# Editing an antibody Fv against a VOC domain-containing protein

The target, a VOC domain-containing protein: MFDHLGFGVTNLAESKAFFLNALRPLGVSVAMESPYGVGLGRGGKPSMWLHETTEVPARLHIAIAADTRAEVDAFYSAALAAGGRDNGAPGLRPHYHPNYYAAFVIGPDGHNIEAVCHKAAQDVLAGQPK

The starting antibody Fv: VH: EVQLVESGGGLVQPGGSLRLSCAASGYTFTSGLMNWVRQAPGKGLEWVGWISPATGKTTYAADFKRRFTFSLDTSKSTAYLQMNSLRAEDTAVYYCAKITFFLPDSPEPSFVWGQGTLVTVSS VL: DIQMTQSPSSLSASVGDRVTITCSASQDVKLWLNWYQQKPGKAPKVLIYFASSLLSGVPSRFSGSGSGTDFTLTISSLQPEDFATYYCQQLLSDPGTFGQGTKVEIK

Numbering is sequential along each chain. Antibody residues carry the prefix VH or VL, and unprefixed residues belong to the target. All structures and effects on binding were predicted computationally, not measured.

The site comprised strand residues Met32, Glu33, Ser34, Gly37, Trp49, His51 and Glu52, with Pro35, Tyr36 and Thr53 to Glu55 in loops. In the starting model, Tyr36 hydrogen-bonded to VH Asn35 and lay among VH Leu33, VH Ile99, VH Phe101, VH Phe102, VL Trp32 and VL Leu91. VH Ser52 and VH Thr55 hydrogen-bonded to Glu52, while the backbone of VH Thr30 bonded to Thr53 and Thr54.

Each trial was built on, and compared with, the best design so far, called the template.

## Trial 1: VH G32L + VH L33Y

With VH G32L + VH L33Y, predicted binding was much weaker. VH Gly32 had grazed Glu52, and VH Leu33 had rested against Pro35 and Tyr36. The variant could not be placed reliably, so its contacts were unknown. Both edits added bulk, which may have crowded the interface or distorted CDR-H1.

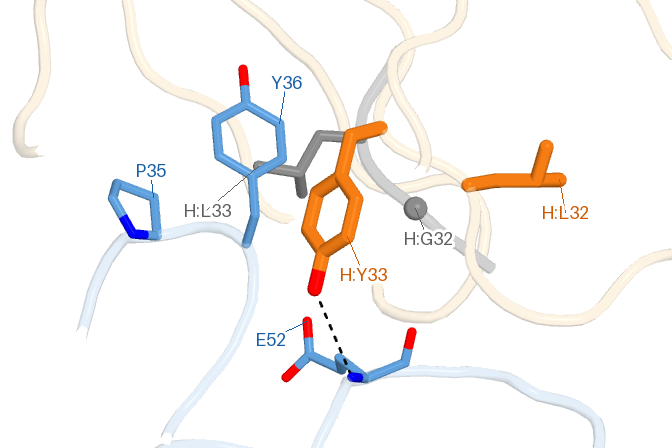
VH G32L + VH L33Y near Pro35, Tyr36 and Glu52, with old side chains gray, new ones orange and target residues blue. Dashes in these pictures mark polar contacts in a single prediction; a bond that most other predictions lack is treated as absent in the text.

## Trial 2: VH A54T + VH T55H

VH A54T + VH T55H left predicted binding about the same. VH Thr54 kept the alanine's contacts with Glu52 and Thr53 and also reached the target's Thr54. VH His55 gave up the hydrogen bond to Glu52 for one to the backbone of Thr10, possibly an even trade. The starting design remained the template.

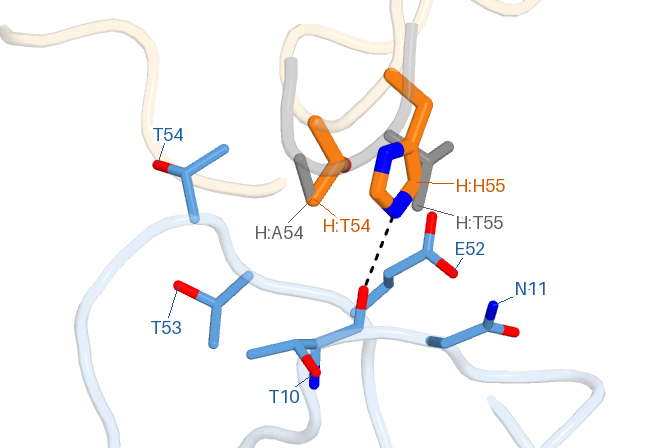
VH A54T + VH T55H with target Thr10, Glu52, Thr53 and Thr54.

## Trial 3: VH N35D + VH T55Y

VH N35D + VH T55Y weakened predicted binding sharply. The original residues had hydrogen-bonded to Tyr36 and Glu52, respectively, and no dependable complex emerged for the variant. Aspartate resembles asparagine in shape but carries a charge, which could be costly among the nonpolar groups around Tyr36.

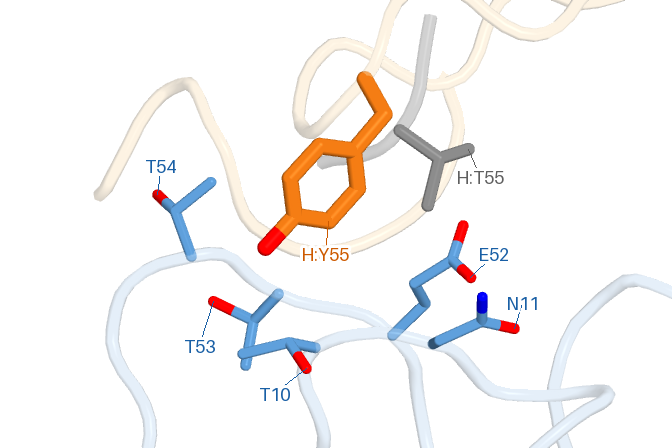
VH T55Y with Thr10, Asn11 and Glu52 to Thr54.

## Trial 4: VH S52N + VL L92S

With VH S52N + VL L92S, predicted binding was stronger, and both edits entered the template. VH Asn52 preserved the serine's hydrogen bond to Glu52, although VH Thr55 lost its own. VL Ser92, like the leucine, only skimmed Glu33 to Pro35. Nearby, however, VL Trp32 gained packing against Glu33 and a hydrogen bond to its backbone, and VL Leu31 met Met32. The smaller serine may have let CDR-L1 settle closer, but neither edit was tested alone.

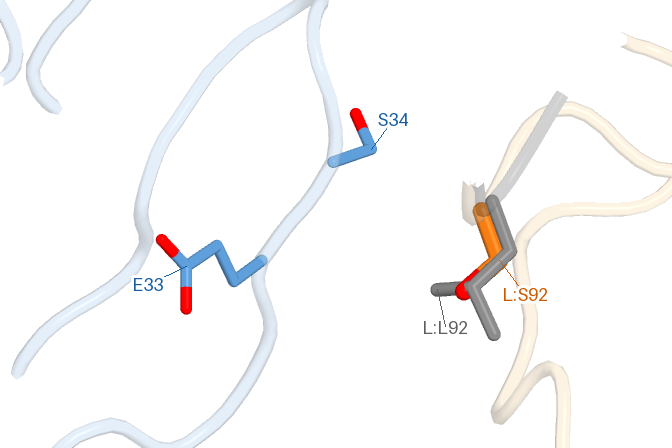
VL L92S beside Glu33 and Ser34.

## Trial 5: VL P95K + VL G96S

VL P95K + VL G96S strengthened predicted binding, and the pair was carried forward. Neither position held a steady contact with the target before or after, though VL Lys30 now leaned on Met32. Proline and glycine both have unusual backbone preferences, so replacing them may have acted indirectly through the shape of CDR-L3.

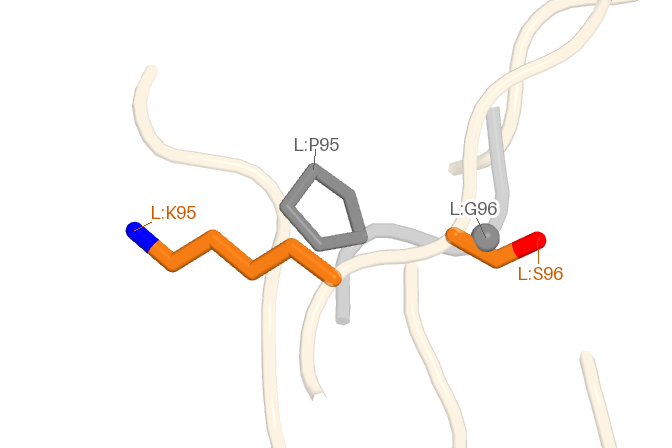
VL P95K + VL G96S, with no target residue close enough to draw.

## Trial 6: VH F101V + VL F50W

After VH F101V + VL F50W, predicted binding was far weaker. VH Val101 still touched Tyr36, VL Trp50 still touched Met32, and both now reached Trp49. Elsewhere, VH Thr30 exchanged its backbone hydrogen bonds to Thr53 and Thr54 for other contacts with Thr54. Removing one ring and enlarging another may have shifted the antibody into a poorer fit despite the added contacts.

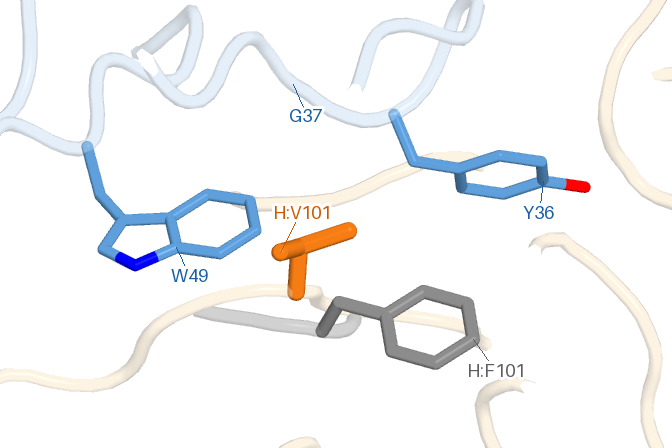
VH F101V with Tyr36, Gly37 and Trp49.

## Trial 7: VH F29Y + VH F101P + VH F102H

VH F29Y + VH F101P + VH F102H gave much weaker predicted binding. The two CDR-H3 phenylalanines had together covered Tyr36, Trp49 and His51, whereas VH Pro101 hardly reached Tyr36 and VH His102 only brushed His51. VH Tyr29 picked up Glu55, but contacts gained along that loop apparently could not replace the aromatic packing.

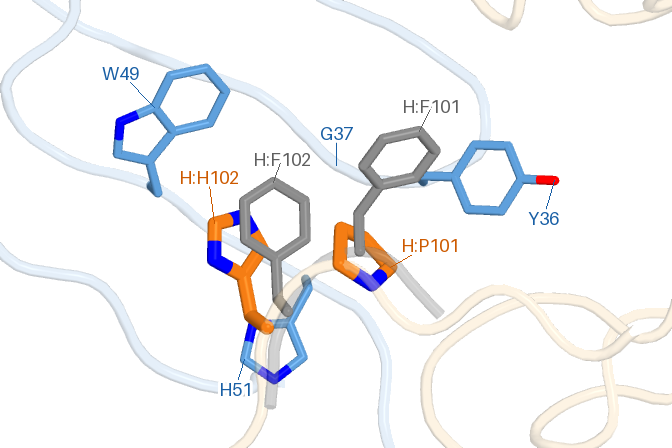
VH F101P + VH F102H with Tyr36, Gly37, Trp49 and His51.

## Trial 8: VH T55Y + VL D94R

VH T55Y + VL D94R made little difference to predicted binding and was not adopted. VH Tyr55 stayed against Glu52 while also touching Thr10 and bonding to its backbone, and VH Lys57 formed a salt bridge with Glu52. VL Arg94, like the aspartate, scarcely met Pro35. Tolerance of this tyrosine suggested that VH N35D caused the loss in trial 3, although the template had since changed.

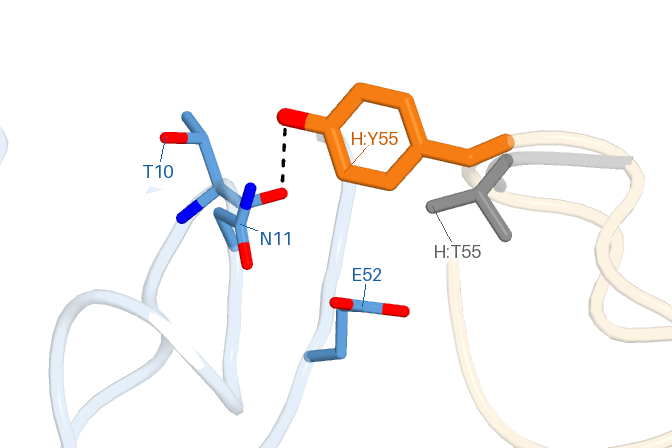
VH T55Y beside Thr10, Asn11 and Glu52.

## Trial 9: VH F29L + VL L91P

For VH F29L + VL L91P, binding was predicted to be much weaker. VH Leu29 lost the phenylalanine's marginal contact with Thr54, VL Pro91 remained against Tyr36, and VL Trp32 replaced VL Lys30 on Met32. These small shifts did not explain the loss; altered loop structure was one possibility.

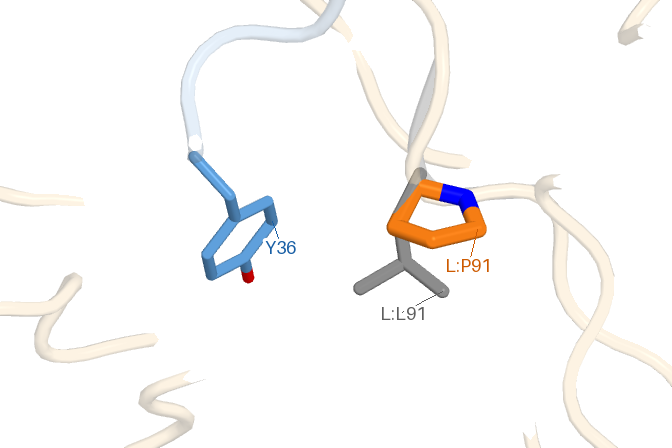
VL L91P next to Tyr36.

## Trial 10: VH I99G + VH F102V + VL S93N

VH I99G + VH F102V + VL S93N greatly weakened predicted binding. VH Ile99 had flanked Tyr36, VH Phe102 had spanned Tyr36, Trp49 and His51, and VL Ser93 had merely grazed Pro35. The new arrangement was too uncertain to read, but the two VH edits removed nonpolar surface that probably supported those target rings.

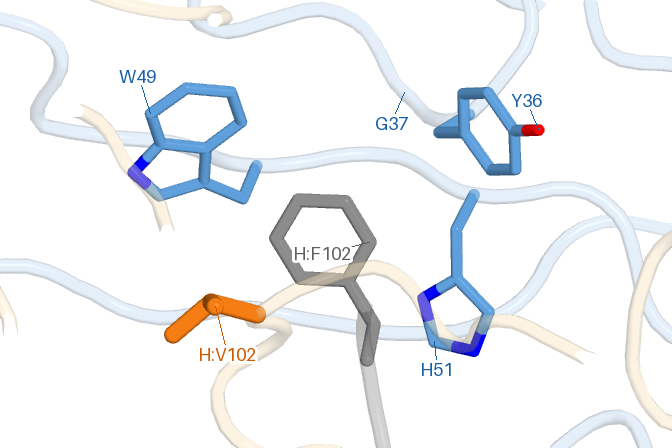
VH F102V, laid onto the earlier design's pose, with Tyr36, Gly37, Trp49 and His51.

## Trial 11: VH T30L + VH I99P

With VH T30L + VH I99P, predicted binding became far weaker. VH Leu30 kept the backbone hydrogen bond to Thr53 and the contact with Glu55 but no longer bonded to Thr54, and VH Ser31 came away from Thr53. VH Pro99 still met Tyr36, though proline's constrained backbone may have strained CDR-H3. Either edit could have been responsible.

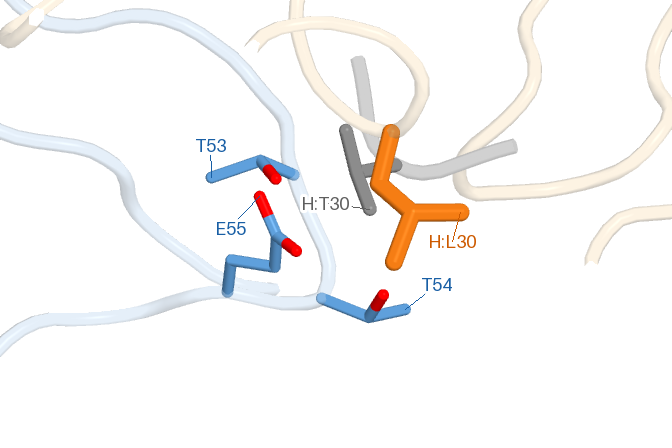
VH T30L alongside Thr53, Thr54 and Glu55.

## Trial 12: VH P53L + VH T100V + VL K30S

VH P53L + VH T100V + VL K30S produced stronger predicted binding, and all three joined the template. Neither VH position had a steady target contact in either form. VL Ser30 largely withdrew from Met32, where the lysine had rested, while VL Trp32 gained contact with Met32 and VH Ala54 regained Glu52. The benefit may have come from better-seated neighbours, and it could not be assigned to one edit.

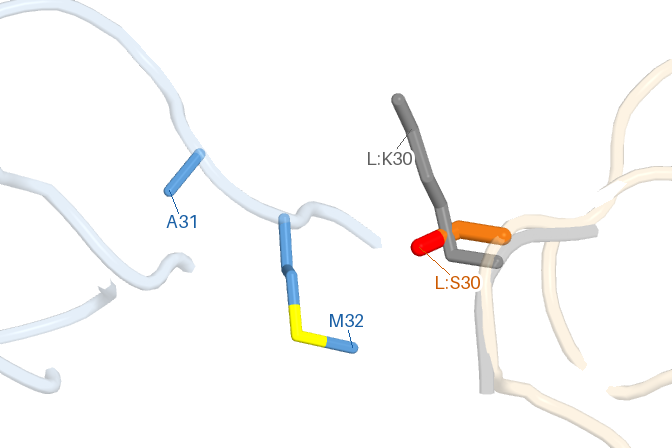
VL K30S near Ala31 and Met32.

## Trial 13: VH F102R + VL L91I

VH F102R + VL L91I made predicted binding weaker. VH Arg102 retained Trp49 and His51 but lost the phenylalanine's contacts with Tyr36 and Gly37. VL Ile91 touched Tyr36 as the leucine had, while VL Trp32 parted from it. Arginine can lie against aromatic rings, but its flexible, charged side chain probably filled this space less well.

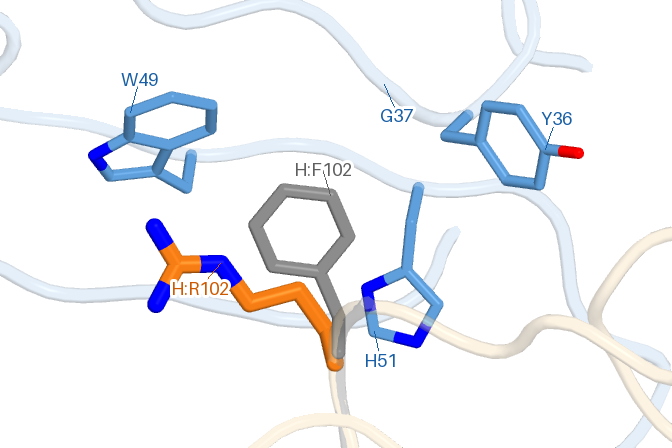
VH F102R with Tyr36, Gly37, Trp49 and His51.

## Trial 14: VH S31A + VL W32L

After VH S31A + VL W32L, predicted binding was much weaker. VH Ala31 preserved the contact with Thr53. VL Leu32 reached only Met32 and Ser34, whereas the tryptophan had also covered Glu33, Tyr36 and Trp49 and bonded to the Glu33 backbone. Leucine lacks both the broad ring and its NH donor, making that edit the likelier cause.

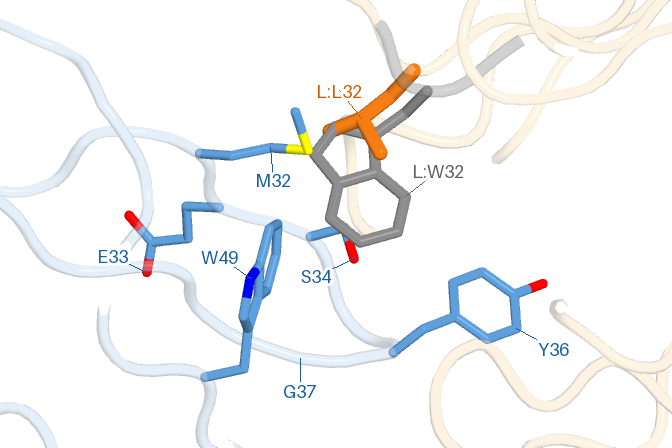
VL W32L with Met32, Glu33, Ser34, Tyr36 and Trp49.

## Trial 15: VL L91Q + VL S92K

VL L91Q + VL S92K led to weaker predicted binding. VL Gln91 kept the packing against Tyr36 and added a hydrogen bond to it, while VL Lys92 remained at the fringe of Glu33 to Pro35. Burying an amide strips away its water, a cost the new bond may not have repaid.

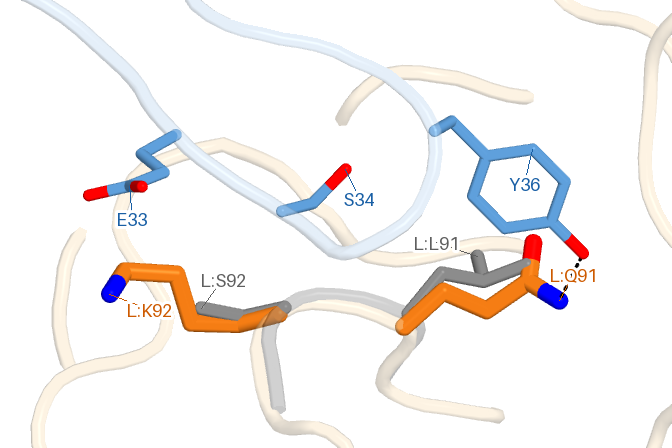
VL L91Q + VL S92K with Glu33, Ser34 and Tyr36.

## Trial 16: VH F102R + VL F50Y

With VH F102R + VL F50Y, predicted binding was far weaker. This time VH Arg102 kept only a glancing contact with His51, losing Tyr36, Gly37 and Trp49. VL Tyr50 stayed on Met32, but VL Leu31 left it. The arginine's fuller retreat may explain why the loss exceeded that in trial 13.

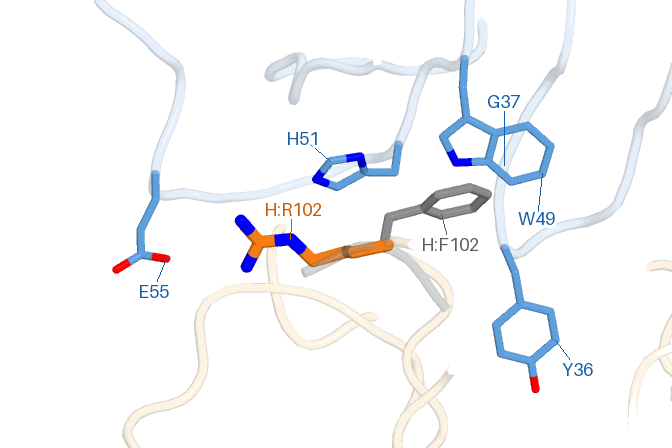
VH F102R with Tyr36, Gly37, Trp49, His51 and Glu55.

## Trial 17: VH T30K + VH N35S + VL L91P

VH T30K + VH N35S + VL L91P left predicted binding much weaker. VH Thr30 had held the Thr53 to Glu55 loop, VH Asn35 had hydrogen-bonded to Tyr36, and VL Leu91 had lain against it. No trustworthy placement was found for the variant, so disruption around Tyr36 was plausible but unconfirmed.

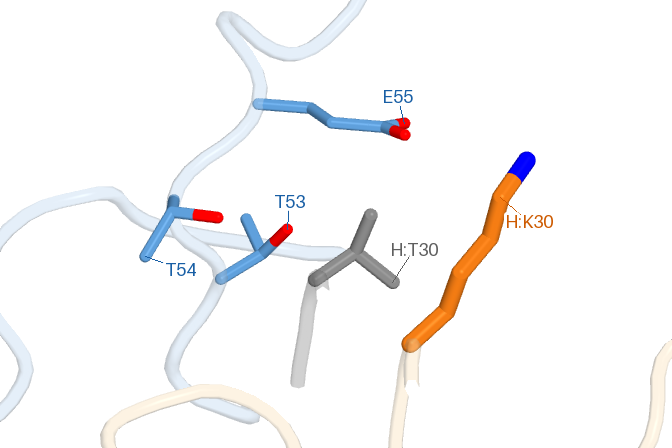
VH T30K alongside Thr53, Thr54 and Glu55.

## The final design

The best design was the template from trial 12, carrying VH S52N + VH P53L + VH T100V + VL K30S + VL L92S + VL P95K + VL G96S. Its predicted binding was much stronger than the starting design's, and its interface was modelled with confidence.

Its sequence: VH: EVQLVESGGGLVQPGGSLRLSCAASGYTFTSGLMNWVRQAPGKGLEWVGWINLATGKTTYAADFKRRFTFSLDTSKSTAYLQMNSLRAEDTAVYYCAKIVFFLPDSPEPSFVWGQGTLVTVSS VL: DIQMTQSPSSLSASVGDRVTITCSASQDVSLWLNWYQQKPGKAPKVLIYFASSLLSGVPSRFSGSGSGTDFTLTISSLQPEDFATYYCQQLSSDKSTFGQGTKVEIK

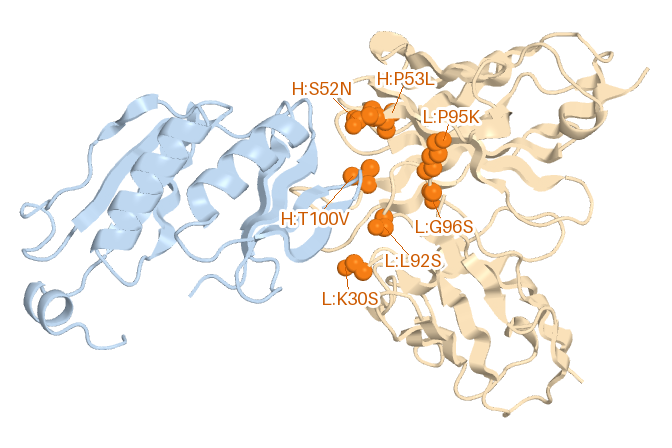
The final complex, with the target pale blue, the antibody pale orange and side chains that differ from the start as orange spheres.

## What this target wants from a binder

The predictions favored a mostly nonpolar enclosure for Tyr36: aliphatic side chains at VH Leu33, VH Ile99 and VL Leu91, aromatic rings at VH Phe101 and VH Phe102, and a neutral hydrogen-bonding partner at VH Asn35. They also favored the broad ring of VL Trp32, which reached Met32 and Trp49 and bonded to the Glu33 backbone. On the polar side, VH Thr30 supplied backbone bonds to Thr53 and Thr54, and VH Asn52 bonded to Glu52.

Variants that shrank these rings, or brought charge, extra polarity or proline into the enclosure, had weaker predicted binding, although such edits always came with others. VH position 55 accepted larger side chains without a clear gain. The predicted gains came from sets of edits that preserved the enclosure and changed residues at its edge or in the supporting loops.